Engineer: The target is a WG repeat-containing protein from the Telluria group.

Target sequence: MKAFLLLAALAALPPATRAAAPCPAGGEDWSAACFTGQGEQRRVKPGYLDRLAWNAHGMATILVAQPRELLAVDRKGRVVVPDIRHTGDFDYPDAEGGIGRFQAADGRCGYFAAGRFAIVIPATYDACKAFRGGEAEACTGCTSQCTDADCHDTVLVGGSGVTLAPDGAVLLRQVLPR

Starting minibinder: MVSEEAKKKLEEEAKKIGPEDPEKLSKKLVEIFEEFGLPLTKQQKNNIRIIAHQYPYSKDPEKVVEKVIKEYEKQ

This is the structural model for those sequences.
């Protein structure tokens, strides 16, 4: 009886298992479960705010999976800049002049100032190129087509094109070739 | 600020890992910064992770490392 109880006691101490945190601290993808609401009305659940890397302006970025999205939130966890472009050479975090591209829930695109994560040019365009040389090309009623196999460069096709200054002023308007 | 030795190690490990596992790449790049005594804030770790997710598109490990170093040294 004593030896059997000792063996049973040893067998009853398996390695502890821990449930994975639903909203991990840095270095891993966040999930939709970390937010309340939908689309532009999403808010980080209050209990996860202290896990974020807050910058000097009280803003933080989050990389979400399934579907992948980079977004910026304020101190109250409100999504301020959705779907930040982050895969290209001229995209956040290395965007020219700190002006990156983003996509709203309706699929239209605009531009934001990094750091403050303030929308500078509202998401009213159907296609947006990155700022280069102090100007950006955008268009409505148009599409963006890759000009090389890796899509490192694009051309805007169709519709009404604009050339934008960093503050959103329209420098040029033109009809784009189909 | 980032030594040539650290830069070569970052490039070597990025080449070894390849573009198909950005999360593994991100963790390895952070480990190398810590190994070389280069402190990282939460925001800098976050930026390294974002840049690691560019590697599948650029397929250029030296460019990825260049961006990581450039972003780190902006401080």
């Amino acid at each position: 009886m004593k030896a059997f109880l000792l063996l049973a006691a040893l067998a009853a101490l398996p390695p502890a298992t821990r449930a994975a945190a639903p909203c991990p601290a840095g270095g891993e993808d966040w999930s939709a479960a970390c937010f309340t609401g939908q689309g532009e009305q999403r808010r980080v659940k209050p209990g996860y705010l202290d896990r974020l890397a807050w910058n000097a302006h009280g803003m933080a970025t989050i990389l979400v999976a399934q579907p992948r999205e980079l977004l910026a939130v304020d101190r109250k966890g409100r999504v301020v800049v959705p779907d930040i472009r982050h895969t290209g050479d001229f995209d956040y975090p290395d965007a020219e002049g700190g002006i990156g591209r983003f996509q709203a829930a309706d699929g239209r695109c605009g531009y934001f100032a990094a750091g403050r994560f303030a929308i500078v040019i509202p998401a009213t365009y159907d296609a947006c190129k990155a700022f280069r040389g102090g100007e950006a090309e955008a268009c409505t009623g148009c599409t963006s087509q890759c000009t090389d196999a890796d899509c490192h460069d694009t051309v805007l096709v169709g519709g009404s094109g604009v050339t934008l200054a960093p503050d959103g002023a329209v420098l040029l308007r033109q009809v784009l070739p189909r | 600020m980032v030594s040539e030795e650290a830069k070569k190690k970052l490039e070597e490990e990025a080449k070894k890992i390849g573009p198909e596992d950005p999360e593994k790449l991100s963790k390895k790049l952070v480990e190398i910064f810590e190994e070389f005594g280069l402190p990282l804030t939460k925001q800098q770790k976050n930026n390294i992770r974002i840049i690691a997710h560019q590697y599948p598109y650029s397929k250029d490990p030296e460019k990825v490392v260049e961006k990581v170093i450039k972003e780190y040294e902006k401080q």

Analyst: Every structure and binding effect here is computed, not measured.

Engineer: Binder Lys63, on helix 4, forms a salt bridge with target Asp89. What does K63R do?

Analyst: It is predicted to stabilize the complex greatly and becomes the incumbent. Arg63 itself holds no lasting contact, but binder Asn46 now rests against target Ala53, and binder Asn47 hydrogen-bonds to target Tyr92. The benefit may be indirect, through how the binder sits.

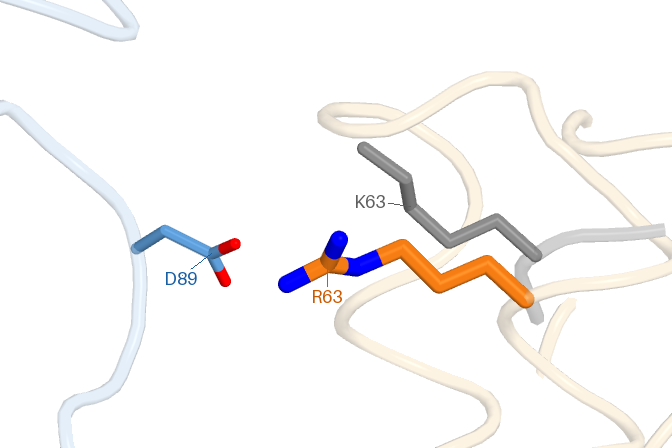
K63R near target Asp89, with the old side chain gray, the new one orange and target residues blue. Dashes in these pictures mark polar contacts in a single prediction; only those that persist from model to model count as bonds in the text.

Engineer: What about N46H/R63K/V64L? Binder Asn46, on helix 3, touches target Ala53 and hydrogen-bonds to Thr61, while binder Arg63 and Val64 have no stable partners.

Analyst: Computed binding goes down sharply. His46 bonds to both the side chain and backbone of target Thr61, Lys63 and Leu64 engage nothing, and binder Asn47 loses target Tyr92. Undoing K63R is a plausible cause, though the replacements are not separated here.

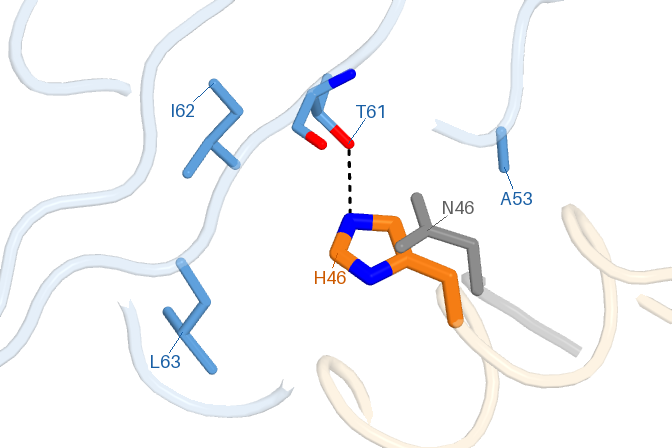
N46H with target Ala53, Thr61, Ile62 and Leu63.

Engineer: And N46H alone, at that same contact with target Ala53 and Thr61?

Analyst: It comes out about level in the prediction, so the incumbent stays. Histidine keeps both partners and adds a bond to the Thr61 backbone, to no evident benefit. That points to R63K, V64L or the combination as the source of the previous loss.

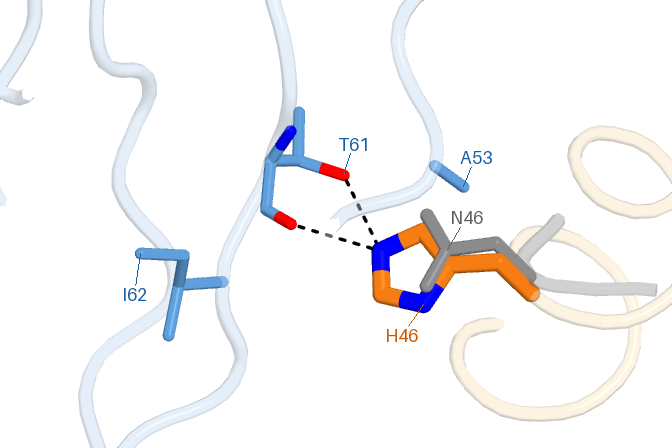
N46H beside target Ala53, Thr61 and Ile62.

Engineer: Take A6M/N46H/Q54R. Binder Ala6 is on helix 1, off the interface, and Asn46 meets target Ala53 and Thr61. Binder Gln54, on helix 3, hydrogen-bonds to the backbone of target Phe90 and Tyr92.

Analyst: This mutant is predicted to improve binding, and all three replacements carry forward. Arg54 bonds to the target backbone at His86, Gly88, Asp91 and Tyr92, and forms a salt bridge with Asp94. His46 lies against target Thr61 and Ile62, while Met6 makes no steady contact. Arginine's long, positive side chain can donate hydrogen bonds in several directions, which suits an acidic loop. It is the likeliest contributor, though not isolated.

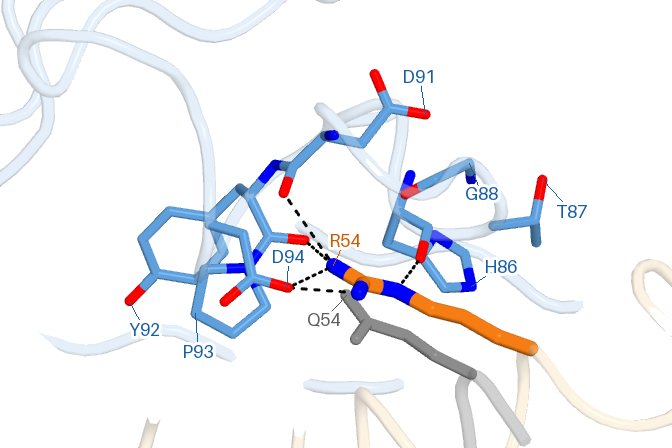
Q54R at the target loop, including His86, Gly88, Asp91, Tyr92 and Asp94.

Engineer: Binder His46 now bonds to target Thr61 and leans on Ile62. What happens on reverting it with H46N?

Analyst: Computed binding is essentially unchanged, and the incumbent keeps histidine. Asparagine retains a hydrogen bond to Thr61, so either polar residue seems adequate. The earlier gain therefore probably comes from Q54R, A6M or both.

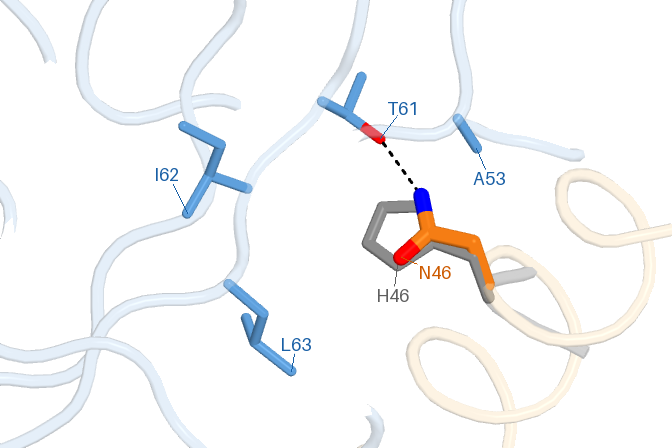
H46N with target Ala53, Thr61, Ile62 and Leu63.

Engineer: Binder Lys67, on helix 4, lies against target Asp89 and hydrogen-bonds to its backbone. How does K67R fare?

Analyst: It is far inferior by the score. Arg67 leaves Asp89 for a salt bridge with target Asp94, and binder His46 fits less closely against target Thr61. The charge is the same, so lysine's particular hold on Asp89 may be what counts.

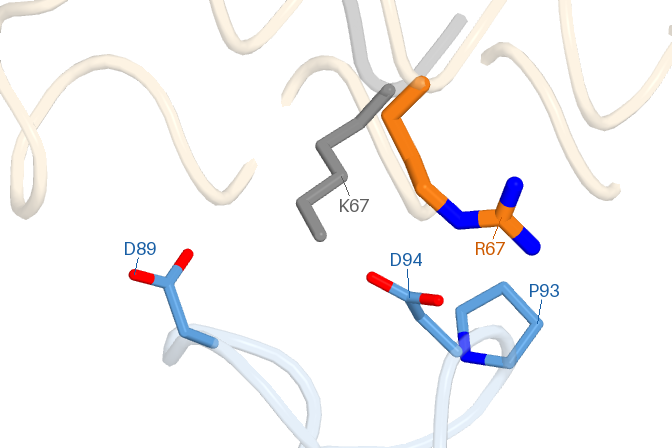
K67R among target Asp89, Pro93 and Asp94.

Engineer: Consider H46N/I50K/H53F, all on helix 3. Binder His46 bonds to target Thr61, Ile50 nestles against target Leu70 and His86, and His53 rests on target Leu63 and Arg68.

Analyst: The mutant is predicted to destabilize the complex severely. No reliable binding arrangement emerges, so its contacts cannot be read. H46N alone is neutral, which casts suspicion on the other two. Putting a charged lysine against a leucine could be costly, but phenylalanine may share the blame.

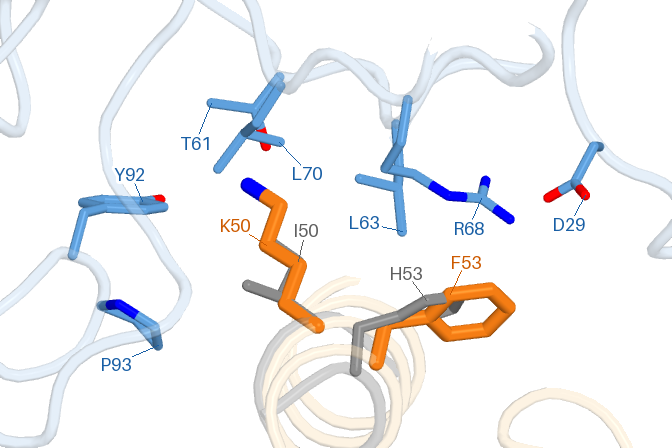
I50K and H53F laid onto the earlier design's pose, near target Leu63, Arg68 and Leu70.

Engineer: In the incumbent, binder Arg63 does form a salt bridge with target Asp89. What is the effect of R63L?

Analyst: It comes out behind in the prediction. Leucine only grazes Asp89 and cannot pair with its charge. Charge alone seems insufficient, though, because the starting lysine also makes that bridge yet trails arginine. Arginine's reach and shape may matter too.

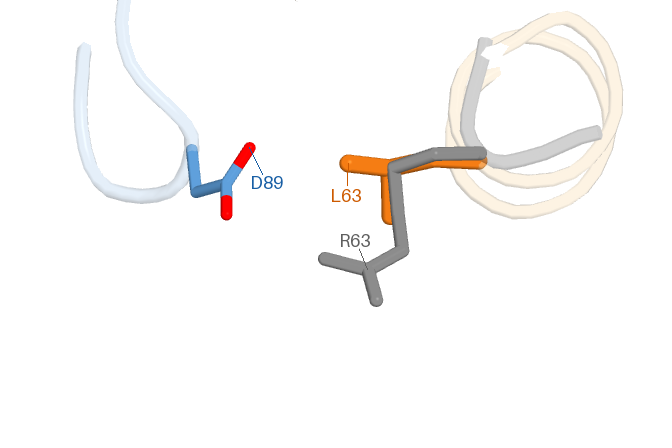
R63L next to target Asp89.

Engineer: What of R49I/S58W/K74V? Binder Arg49 pairs with target Asp29 and touches Leu63, close to the positive Arg68. Binder Ser58 has a backbone hydrogen bond with target His152, and Lys74 bonds to the backbone of target Pro93.

Analyst: Computed binding drops a long way. The binder repositions, with Ile49 on target Pro93, Trp58 at target Gly27 and Val74 out of contact. Binder Ile51 loses target Pro93, and binder Arg54 and Lys67 each lose a bond to the target backbone. Removing polar anchors may let the binder slip, but no single replacement can be blamed.

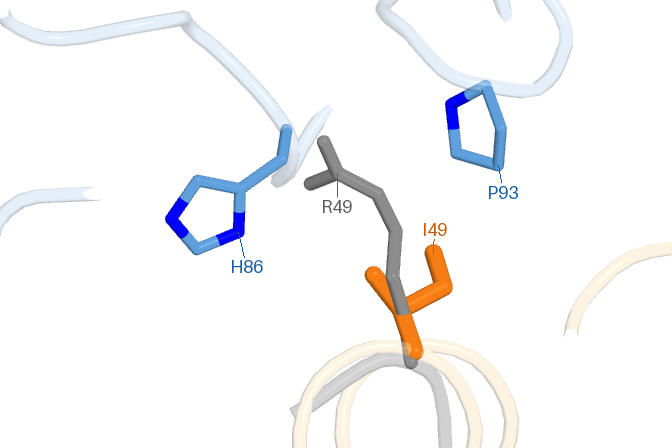
R49I near target His86 and Pro93, with the old binder laid onto the new pose.

Engineer: Binder Arg54 bonds along the backbone of the target loop and pairs with its Asp94. What does R54E give?

Analyst: It is predicted to impair binding heavily. Glu54 loses those bonds and sits near the like charge of target Asp89. Binder Ile50 also leaves target His86, and a new bridge from binder Lys70 to target Asp94 does not compensate. Glutamine and arginine can both donate hydrogen bonds to backbone carbonyls, whereas glutamate cannot and is probably repelled as well.

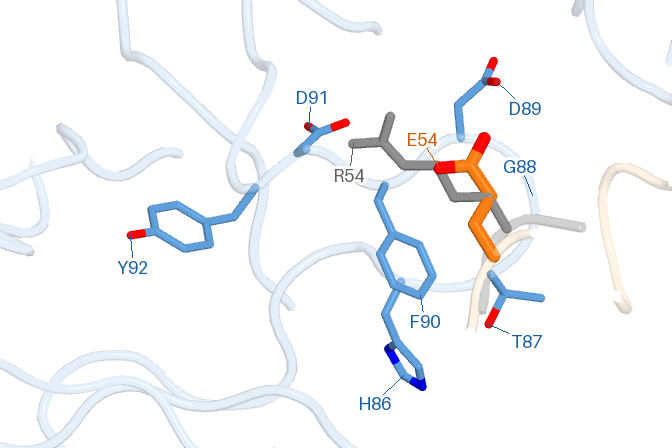
R54E at the target loop from His86 to Tyr92, including Asp89.

Engineer: How about E23Q/H53A/K67Q? Binder Glu23, on helix 2, sits near the equally negative target Asp29. Binder His53 covers target Leu63 and Arg68, and Lys67 holds the backbone of target Asp89.

Analyst: The mutant is inferior by the score. Gln23 hydrogen-bonds to Asp29, but Ala53 scarcely reaches Leu63 or Arg68. Gln67 still bonds to Asp89, though no longer to its backbone. Any relief of repulsion is presumably outweighed by the lost packing, the loss of lysine, or both.

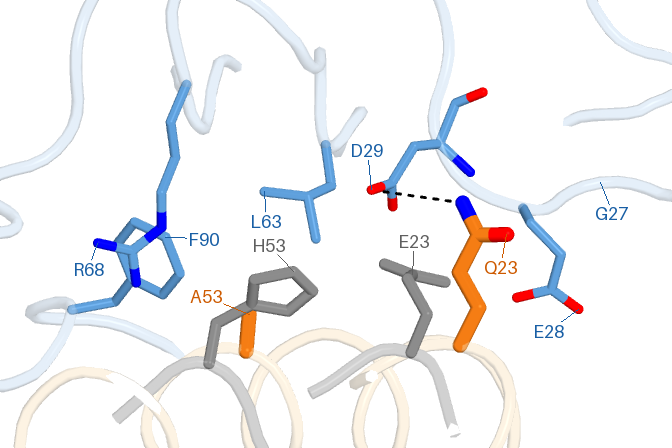
H53A and E23Q with target residues including Asp29, Leu63 and Arg68.

Engineer: Binder Gln43, on helix 3, only brushes target Ala53. What does Q43K do?

Analyst: It falls far behind in the prediction. Lys43 makes just glancing contact with target Ala53 and Asn55, so the contacts do not explain the drop.

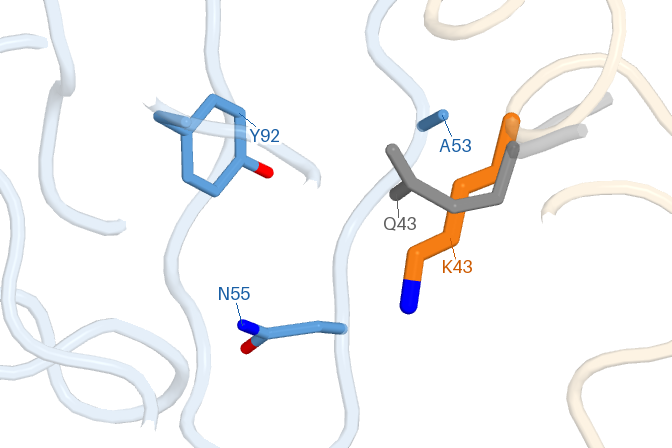
Q43K near target Ala53, Asn55 and Tyr92.

Engineer: Take E23M/K42H/E71K. Binder Glu23 and Glu71 sit near like charges, target Asp29 and Asp94 respectively. Binder Lys42 bonds to the backbone of target Arg51 and Leu52 and lies along Leu52 and Ala53.

Analyst: This is predicted to destabilize the complex strongly. The binder shifts, putting Met23 against target Leu70, His86, Tyr92 and Pro93, while His42 and Lys71 find no lasting partners. Losing the Lys42 anchor may contribute, or methionine may favor a competing arrangement at that hydrophobic patch.

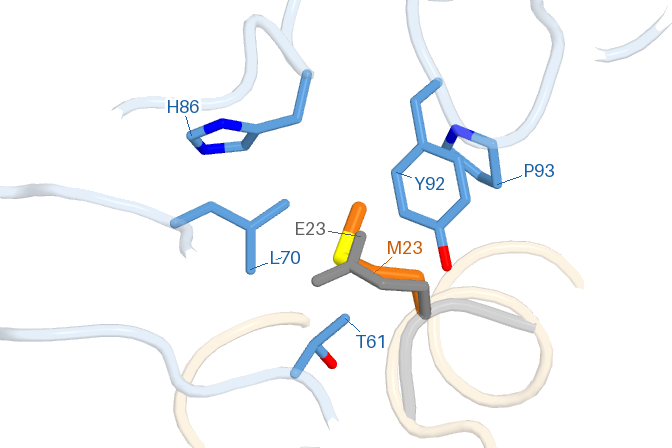
E23M against target Leu70, His86, Tyr92 and Pro93, with the old binder laid onto the new pose.

Engineer: And K42S/E71W/K74M? Binder Lys42 holds the target backbone at Arg51 and Leu52, Glu71 is near target Asp94, and Lys74 bonds to the backbone of target Pro93.

Analyst: Computed binding goes down steeply. Trp71 settles on target Pro93, but Ser42 hardly reaches target Ala53, and Met74 only skims target Asp94 and Ala95. The added packing apparently cannot make up for the lysines' hydrogen bonds, although their separate roles are unresolved.

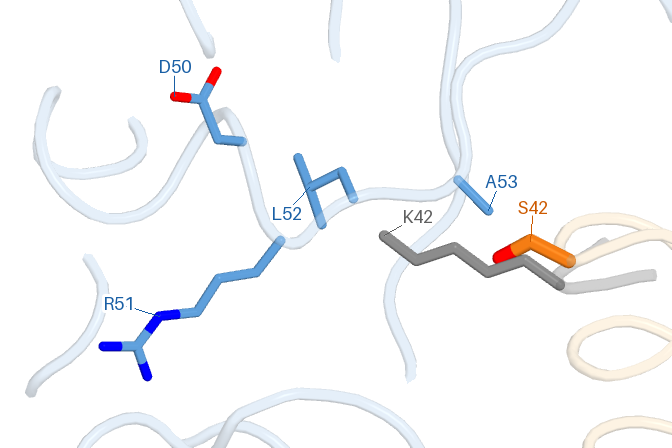
K42S beside target Asp50, Arg51, Leu52 and Ala53.

Engineer: Binder Lys28, on helix 2, has no regular contact with the target. What about K28E?

Analyst: It is predicted to impair binding greatly. Glu28 makes no contact either, so the contacts offer no explanation. The charge reversal might disturb the binder's own helices or weaken its attraction to an acidic site.

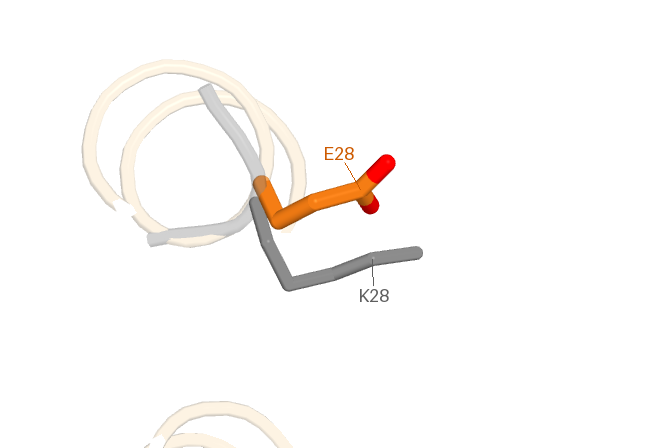
K28E, with no target residue close enough to be drawn.

Engineer: Which design is best overall?

Analyst: The incumbent carrying A6M/N46H/Q54R/K63R. It comes out far ahead of the start in the prediction, with a confidently modelled interface.

Final sequence: MVSEEMKKKLEEEAKKIGPEDPEKLSKKLVEIFEEFGLPLTKQQKHNIRIIAHRYPYSKDPERVVEKVIKEYEKQ

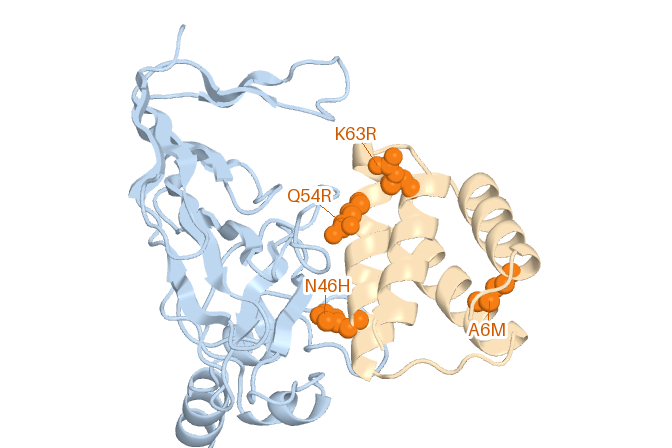
The whole final complex, with the target pale blue, the binder pale orange and side chains that differ from the start as orange spheres.

Engineer: So what does this target want from a binder?

Analyst: The predictions favor positive, hydrogen-bond-donating side chains facing the target's acidic loop: binder Arg54 along its backbone and at Asp94, and binder Arg63 and Lys67 at Asp89. Arginine and lysine are not interchangeable at 63 or 67. Binder position 46 takes either histidine or asparagine against target Thr61.

With less certainty, since these change only in combinations, they favor a hydrophobic Ile50 on target Leu70 and His86, His53 over target Leu63 and Arg68, Arg49 at target Asp29, and Lys42 and Lys74 reaching the target backbone.

They disfavor an acid at binder position 54, leucine at 63, and trading polar anchors for hydrophobic bulk. They also favor leaving binder Gln43 and Lys28 alone, even though neither has much contact with the target.